Design review of a minibinder against a Bacteroidota/Chlorobiota endonuclease

Target endonuclease: MNKYYVYILTNKNKTVLYTGVTNDLTRRLIEHIENIEQGKRTFAAKYKCKHLVYYEEYAWVQDAISREKEIKGWVRMKKLQLIKTFNPNMDFLEDGFLFR

Starting minibinder, 94 residues: DEDEDDEGVVGLGNNATPAELAREQLVDVRVAYRAGDDAALLLAFKTFSLFIKMVMEDEEDEEELAAVRRFLKKKRKSIKKYRKKYLKLLKEQQ

A model of the two together, with the target as the first chain:
Amino acid sequence: MNKYYVYILTNKNKTVLYTGVTNDLTRRLIEHIENIEQGKRTFAAKYKCKHLVYYEEYAWVQDAISREKEIKGWVRMKKLQLIKTFNPNMDFLEDGFLFR
Amino acid sequence: DEDEDDEGVVGLGNNATPAELAREQLVDVRVAYRAGDDAALLLAFKTFSLFIKMVMEDEEDEEELAAVRRFLKKKRKSIKKYRKKYLKLLKEQQ
Repeated sequence: MNKYYVYILTNKNKTVLYTGVTNDLTRRLIEHIENIEQGKRTFAAKYKCKHLVYYEEYAWVQDAISREKEIKGWVRMKKLQLIKTFNPNMDFLEDGFLFR
Repeated sequence: DEDEDDEGVVGLGNNATPAELAREQLVDVRVAYRAGDDAALLLAFKTFSLFIKMVMEDEEDEEELAAVRRFLKKKRKSIKKYRKKYLKLLKEQQ
């Protein structure tokens, strides 16, 4: 059964938020880290967004894509409110995926 | 002009310029300030300050840097007001 993830990344000082969607969160997190190391000019790499602070799981790709577009359009404060319901201290969650 | 231009701020997506990100974060500071939420103000102003520091140290695009500088000049009175409150709150934690 395939899973789809809508997720939010931030940088070390939590100053920038990035919203994404993927069918393989572990692979995508590795790609974000590698893009930063390679000096890529994408938004996430420019601001060094490699720390996972939020994710939602979906069974259907269309639901995940629709949700990702919705969240991406929110102002920062609304994204922070969502993150707080799941992860009130904005702890960095990527190790649970990278070291499985 | 100080704080009224910010009421129409909409979400920026993953395409925001540094100046747009700075503006969005200063709105967070203003909301905390007006609410009298000292903990939120401490966090929001620290976040804003760290972002500005990062842009000034790391941004290579001169036009984007100039836009951030123009934004900071435009908001100078508001930032001074928020910084004064922020520093007072930090001192009270000692």

All structures and binding outcomes here were predicted by computer, and none was measured.

The site included a polar target loop around N13 and T15, the aromatic residues Y18, F43 and Y47, and a stretch from K72 to M77. The binder met it with a loop carrying G13 and N14, with helix 2, which reached target Y47, T15, R76 and M77, and with helix 3, which lay against target N13, T15, V16 and Y47. Binder E59 and E60 formed salt bridges with target K46 and R41, respectively. Every mutation was made in the binder, starting from the best design so far, here called the working design.

1. V31F enlarged a helix 2 valine that rested against target M77. With the working design as the baseline, predicted affinity stayed about level, and the mutation was not kept. The phenylalanine lay on the same methionine, which suggests that there was room for a larger hydrophobic group but little more for it to reach.

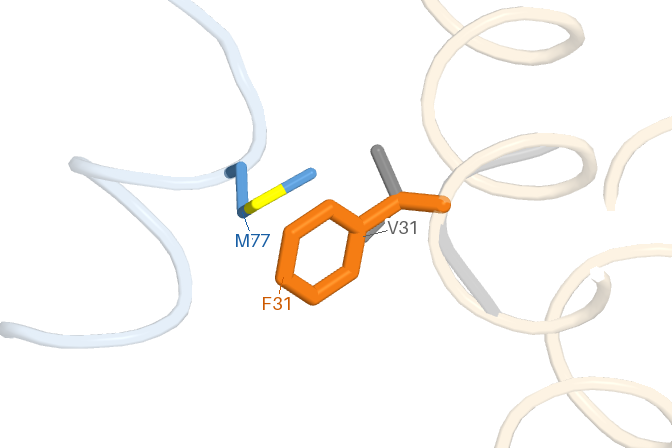
Binder V31F beside target M77, with the old side chain in gray, the new one in orange and the target in blue. Each close-up shows one of several predicted models, with close polar atoms joined by dashes; a bond that most other predictions lack is treated as absent in the text.

2. N14G/D28W changed a loop residue and a helix 2 residue. N14 had nestled against target Y18, F43 and K72 and hydrogen-bonded to the T19 backbone, while D28 had formed a salt bridge with target R76 and touched M77. Placed in the working design, the pair shifted predicted binding sharply for the worse and was dropped. No reliable pose emerged. Losing either the backbone bond or the charge pair could have been responsible.

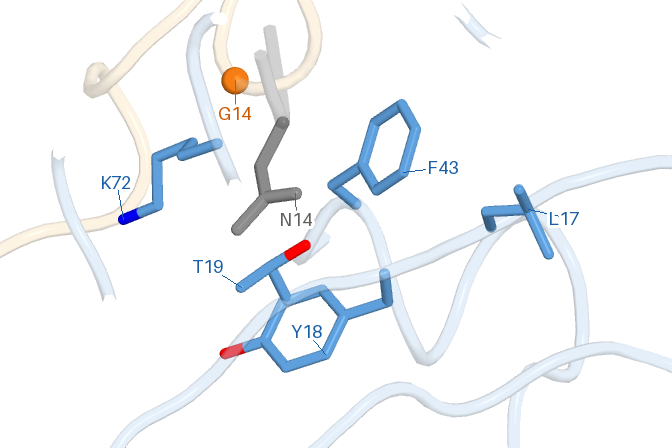
N14G, with the variant laid onto the earlier design's pose, near target Y18, T19, F43 and K72.

3. T47L replaced a helix 3 threonine that sat against target T15. The predicted outcome, compared with the working design, was a large loss, and threonine stayed. The variant could not be placed on the target with confidence. Leucine is longer and has no hydroxyl, so it may have fitted poorly against this polar loop.

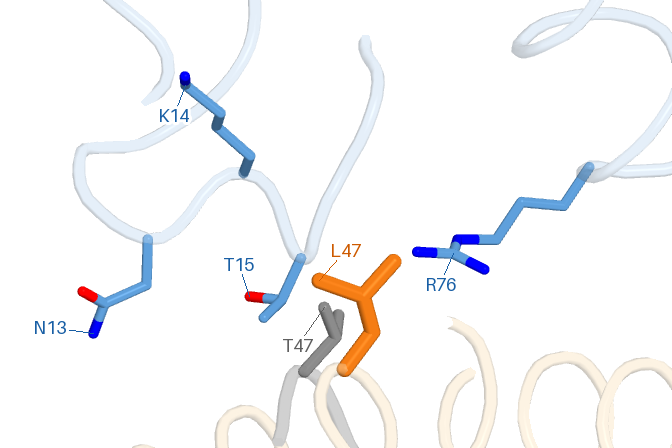
T47L with target N13, K14, T15 and R76.

4. D58N removed the charge from a helix 3 aspartate that only grazed target K48. Predicted affinity remained near that of the working design, which was left unchanged. The asparagine made no lasting target contact, so the charge seemed to contribute little in this background.

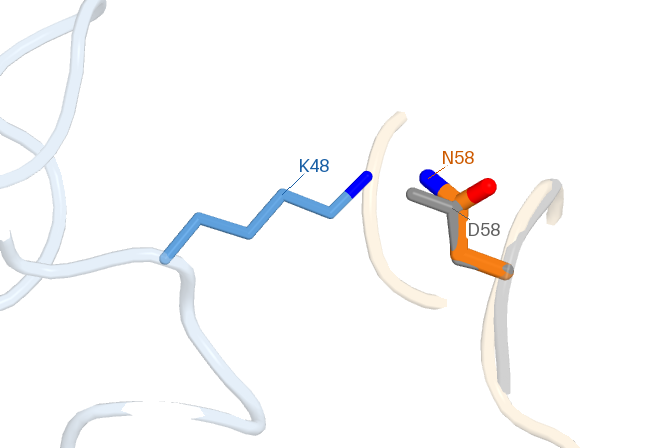
D58N beside target K48.

5. G11I/E24Q altered a loop glycine that brushed target G73, W74 and V75, and a helix 2 glutamate that lay against target R76 and hydrogen-bonded to its backbone. In the working design, these mutations severely weakened modelled binding and were discarded. The pose was uncertain. A branched side chain might have crowded the loop, or the neutral amide might have been a poorer hydrogen-bond acceptor than the carboxylate.

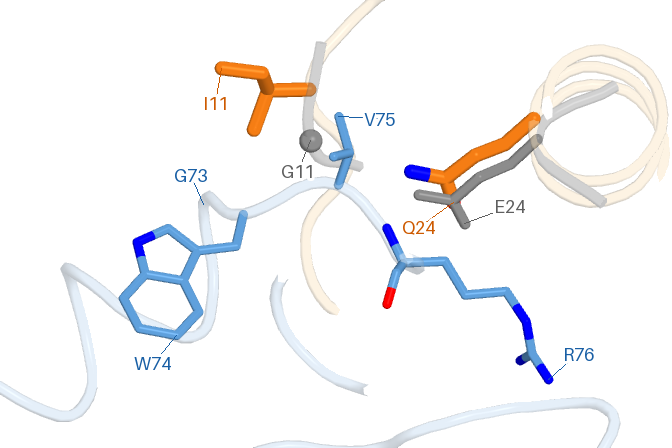
G11I/E24Q with target G73, W74, V75 and R76.

6. P18E replaced a proline early in helix 2 that lightly touched target K46 and Y47. Against the working design, the computed result was a loss, so proline was retained. The glutamate settled against Y47, but binder F51 lost its contact with that tyrosine and binder N14 lost its contact with target K72. The proline may have helped hold the neighbouring parts of the interface in position.

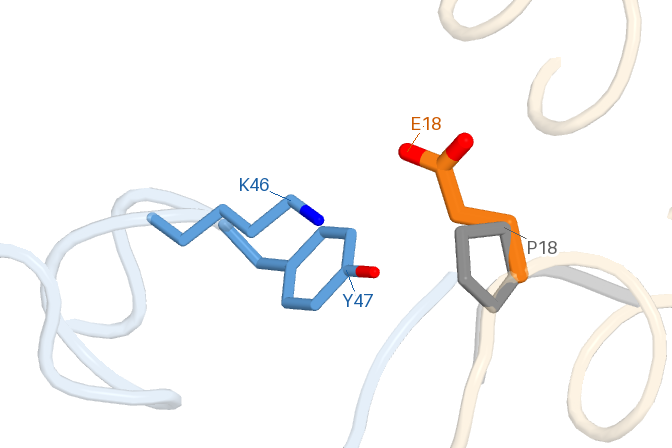
P18E beside target K46 and Y47.

7. G11W/E64Q changed the glycine skirting target G73 to V75, along with a helix 4 glutamate that had no stable target contact. The pair lowered predicted affinity relative to the working design and was not kept. The tryptophan pressed against target K72 and G73, and the binder's pose moved. Both bulky replacements of G11 were consistent with a loop that needed a small or flexible residue, although neither was tested alone.

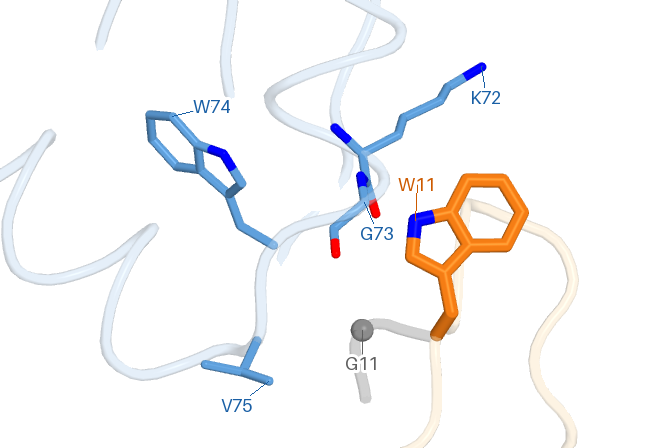
G11W with target K72, G73, W74 and V75.

8. V10G removed a loop side chain in marginal contact with target V75. Introduced into the working design, it left predicted binding about where it was and was not adopted. The glycine had no persistent target contact, and the valine had probably added little to the interface.

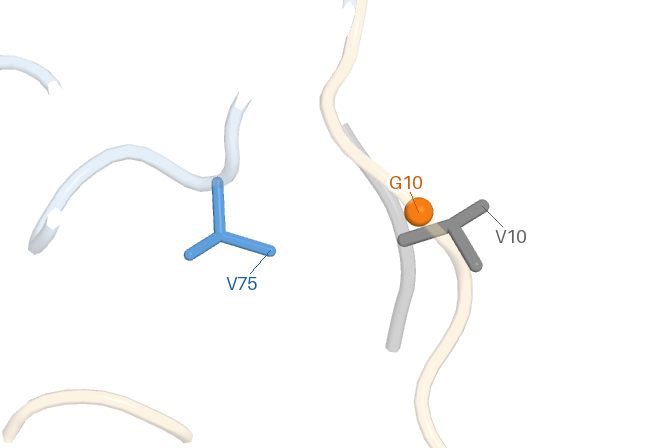
V10G beside target V75.

9. G13D/N15V changed the loop on both sides of binder N14. G13 had shared a backbone-to-backbone hydrogen bond with target K72, and N15 had just reached target F43. The predicted outcome against the working design was a heavy loss, and both were discarded. No dependable pose was found. Glycine can adopt backbone angles that other residues resist, and the bond to K72 may have relied on that, though N15V could also have contributed.

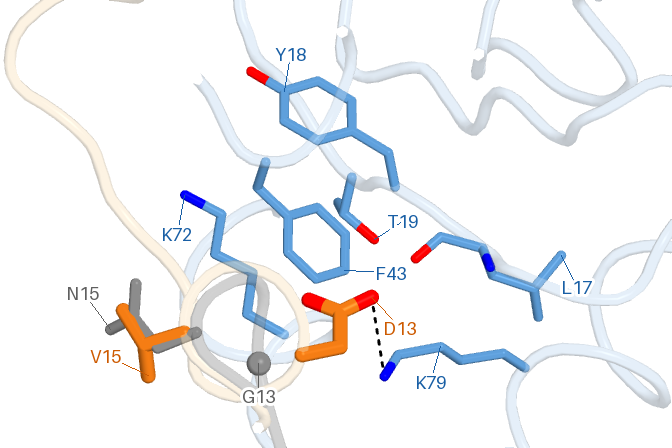
G13D/N15V near target Y18, F43, K72 and K79.

10. T47E put a charge in place of the threonine resting on target T15. With the working design as the baseline, it greatly lowered predicted affinity and was rejected. The complex again had no trustworthy pose. Since a hydrophobic and an acidic replacement fared alike, the likely problem was their extra length or the loss of threonine's particular shape and hydroxyl.

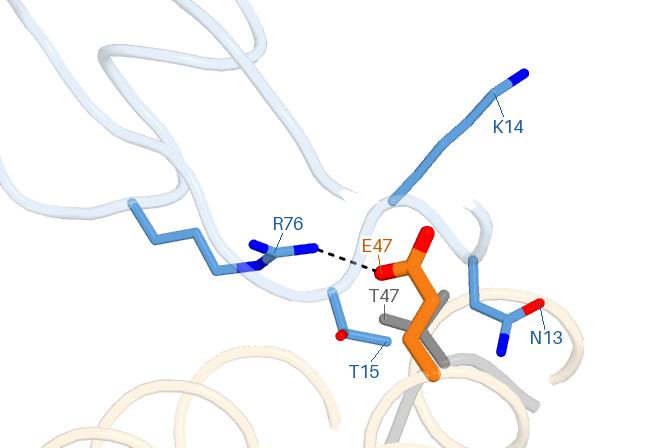
T47E with target N13, K14, T15 and R76.

11. M54E put a charge in place of a helix 3 methionine that lay against target Y47. In the working design, it shifted predicted binding favorably and was carried forward. The glutamate hydrogen-bonded to target N11, N13 and T15 and also rested on T15. The amide and hydroxyl donors of this loop suit a carboxylate, and these bonds apparently outweighed the lost contact with the tyrosine.

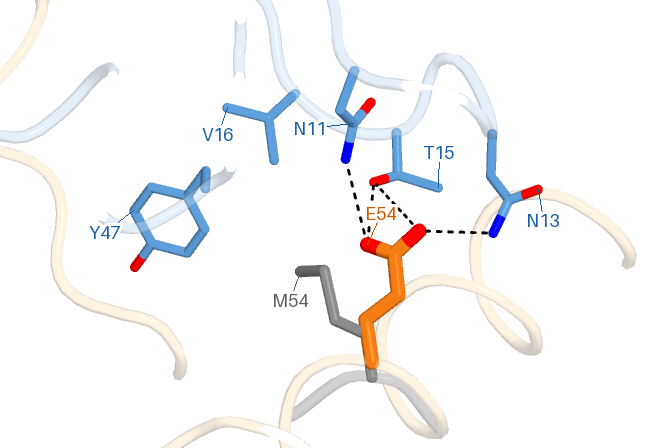
M54E with target N11, N13, T15, V16 and Y47.

12. G13Q/A16L enlarged the glycine bonded to the target K72 backbone and a loop alanine that skimmed target F43 and Y47. Compared with the working design, the modelled outcome was a loss, and neither was kept. The pose moved: Q13 lay against target K79 without the K72 bond, L16 still only skimmed the aromatics, and binder Q25 gained contact with target R76. This again suggested a role for glycine at position 13, without isolating it.

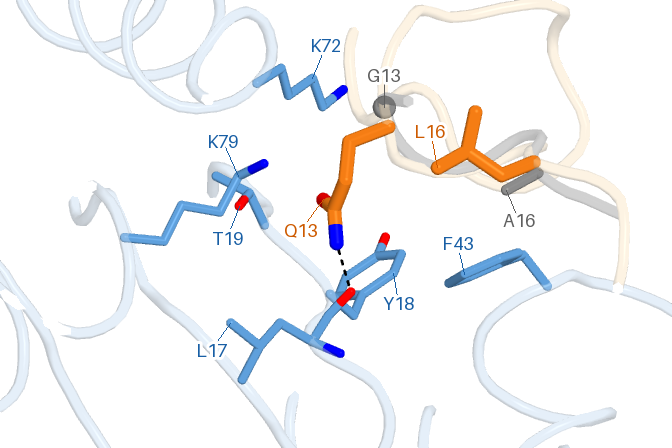
G13Q/A16L near target Y18, F43, K72 and K79.

13. A16G/E64L trimmed the same alanine near target F43 and Y47 and replaced the helix 4 glutamate that lacked a steady partner. The pair raised predicted affinity above that of the working design, and both mutations were adopted. G16 remained at the edge of the aromatics, and L64 only brushed target K46. These faint contacts did not explain the gain, and neither mutation could be credited separately.

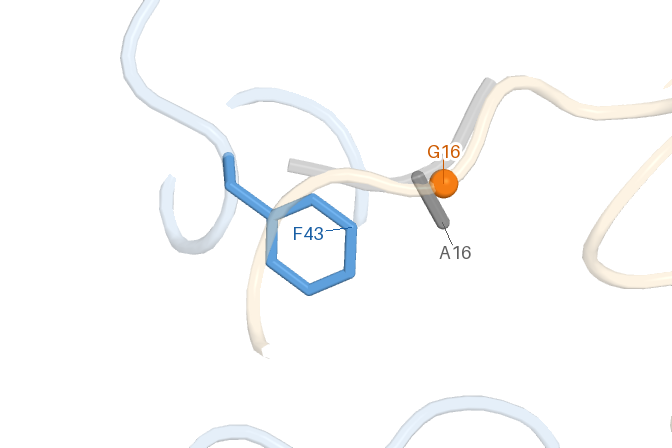
A16G beside target F43.

14. V29A/E54M shortened a helix 2 valine with no regular target contact and reverted the glutamate bonded to target N11, N13 and T15. Placed in the working design, the pair shifted computed binding unfavorably and was dropped. A29 found no partner, while M54 returned to target Y47 without the hydrogen bonds. Given variant 11, the reversion was the probable cause.

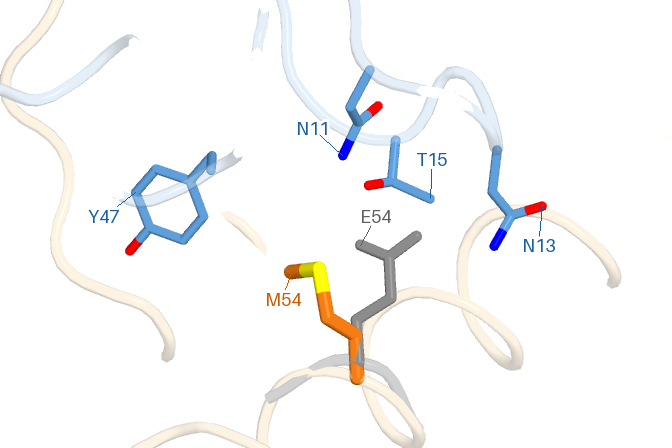
E54M with target N11, N13, T15 and Y47.

15. Q25L/E54L made two polar positions hydrophobic. Q25, in helix 2, had hydrogen-bonded to the target T15 backbone and leaned on R76, while E54 had bonded to target N11, N13 and T15. The predicted result against the working design was a large loss, so both polar residues stayed. The variant had no reliable placement. Leucine side chains cannot form hydrogen bonds, so both helices probably lost their polar hold on the T15 loop at once.

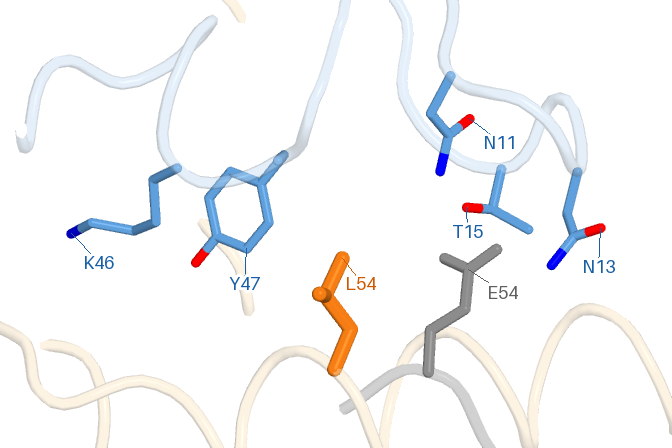
E54L with target N11, N13, T15, K46 and Y47.

16. D28E/K75H lengthened the aspartate that paired with target R76 and touched M77, and replaced a helix 4 lysine with no consistent target contact. Expected affinity stayed close to that of the working design, and the pair was not carried forward. E28 kept the salt bridge and lay against both R76 and M77, while binder H75 found no steady partner. Position 28 appeared to tolerate extra length when the charge was preserved.

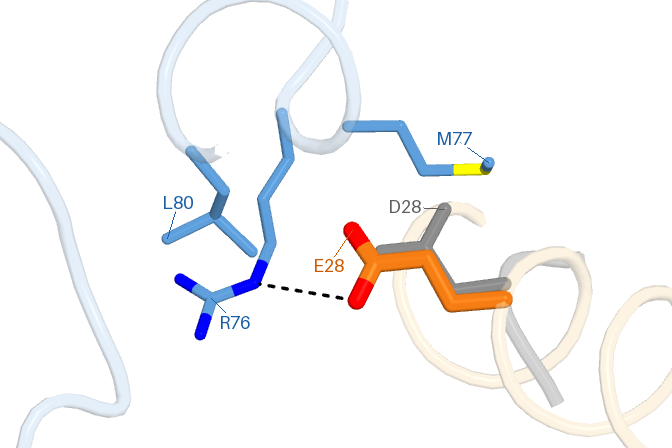
D28E with target R76, M77 and L80.

17. Q25H replaced the glutamine that bonded to the target T15 backbone and leaned on R76. Added to the working design, it moved predicted binding in a favorable direction and was kept. The histidine preserved both interactions and also fitted against T15. Its flat ring probably supplied more packing surface while still offering a nitrogen for the hydrogen bond.

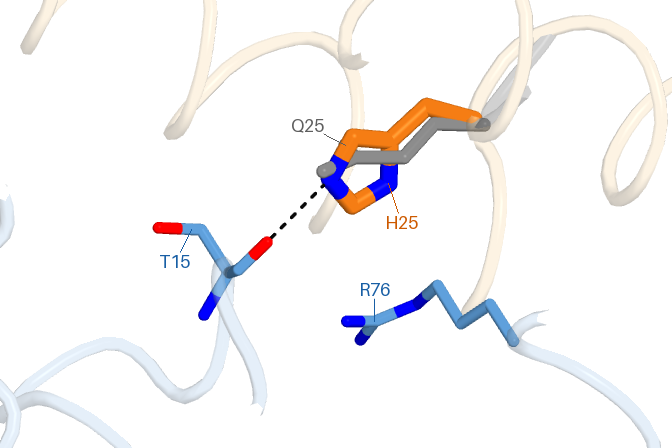
Q25H beside target T15 and R76.

The best design overall carried A16G/Q25H/M54E/E64L. It was predicted to bind far better than the starting minibinder, and its interface was modelled with confidence.

Final minibinder: DEDEDDEGVVGLGNNGTPAELAREHLVDVRVAYRAGDDAALLLAFKTFSLFIKEVMEDEEDEELLAAVRRFLKKKRKSIKKYRKKYLKLLKEQQ

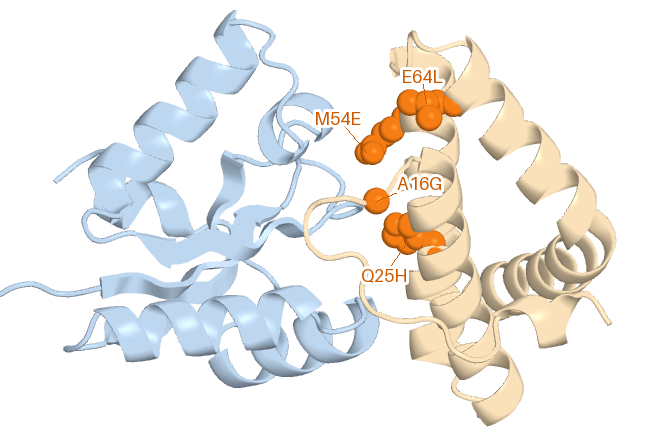
The final complex, with the target in pale blue, the binder in pale orange and the side chains that differ from the start as orange spheres.

The predictions favored a binder that met the target's N11 to T15 loop with hydrogen bonds and a close fit. That meant glutamate at binder position 54, histidine at 25 and a compact threonine at 47. Hydrophobic contacts surrounded these, with binder L21 on target F43 and Y47, binder L50 on target N13, and binder F51 on target T15, V16 and Y47, although those positions were never varied.

At target R76, the favored design used binder E24 for the backbone and an acid of either length at 28 for the side chain, while valine or phenylalanine at 31 covered target M77. In the binder loop it retained G13 and N14, bonded to the backbones of target K72 and T19, along with G11. The evidence for these loop residues and for positions 24 and 28 came only from paired mutations, as did the benefit of G16 with L64. Binder D58 and E59 ended in salt bridges with target K48 and K46, though neutralizing D58 had earlier made little difference.

The predictions argued against longer side chains at binder position 47, glutamate in place of P18 and, less certainly, added bulk in the loop from 11 to 16. They also disfavored trading the hydrogen-bonding side chains around target T15 for purely hydrophobic ones.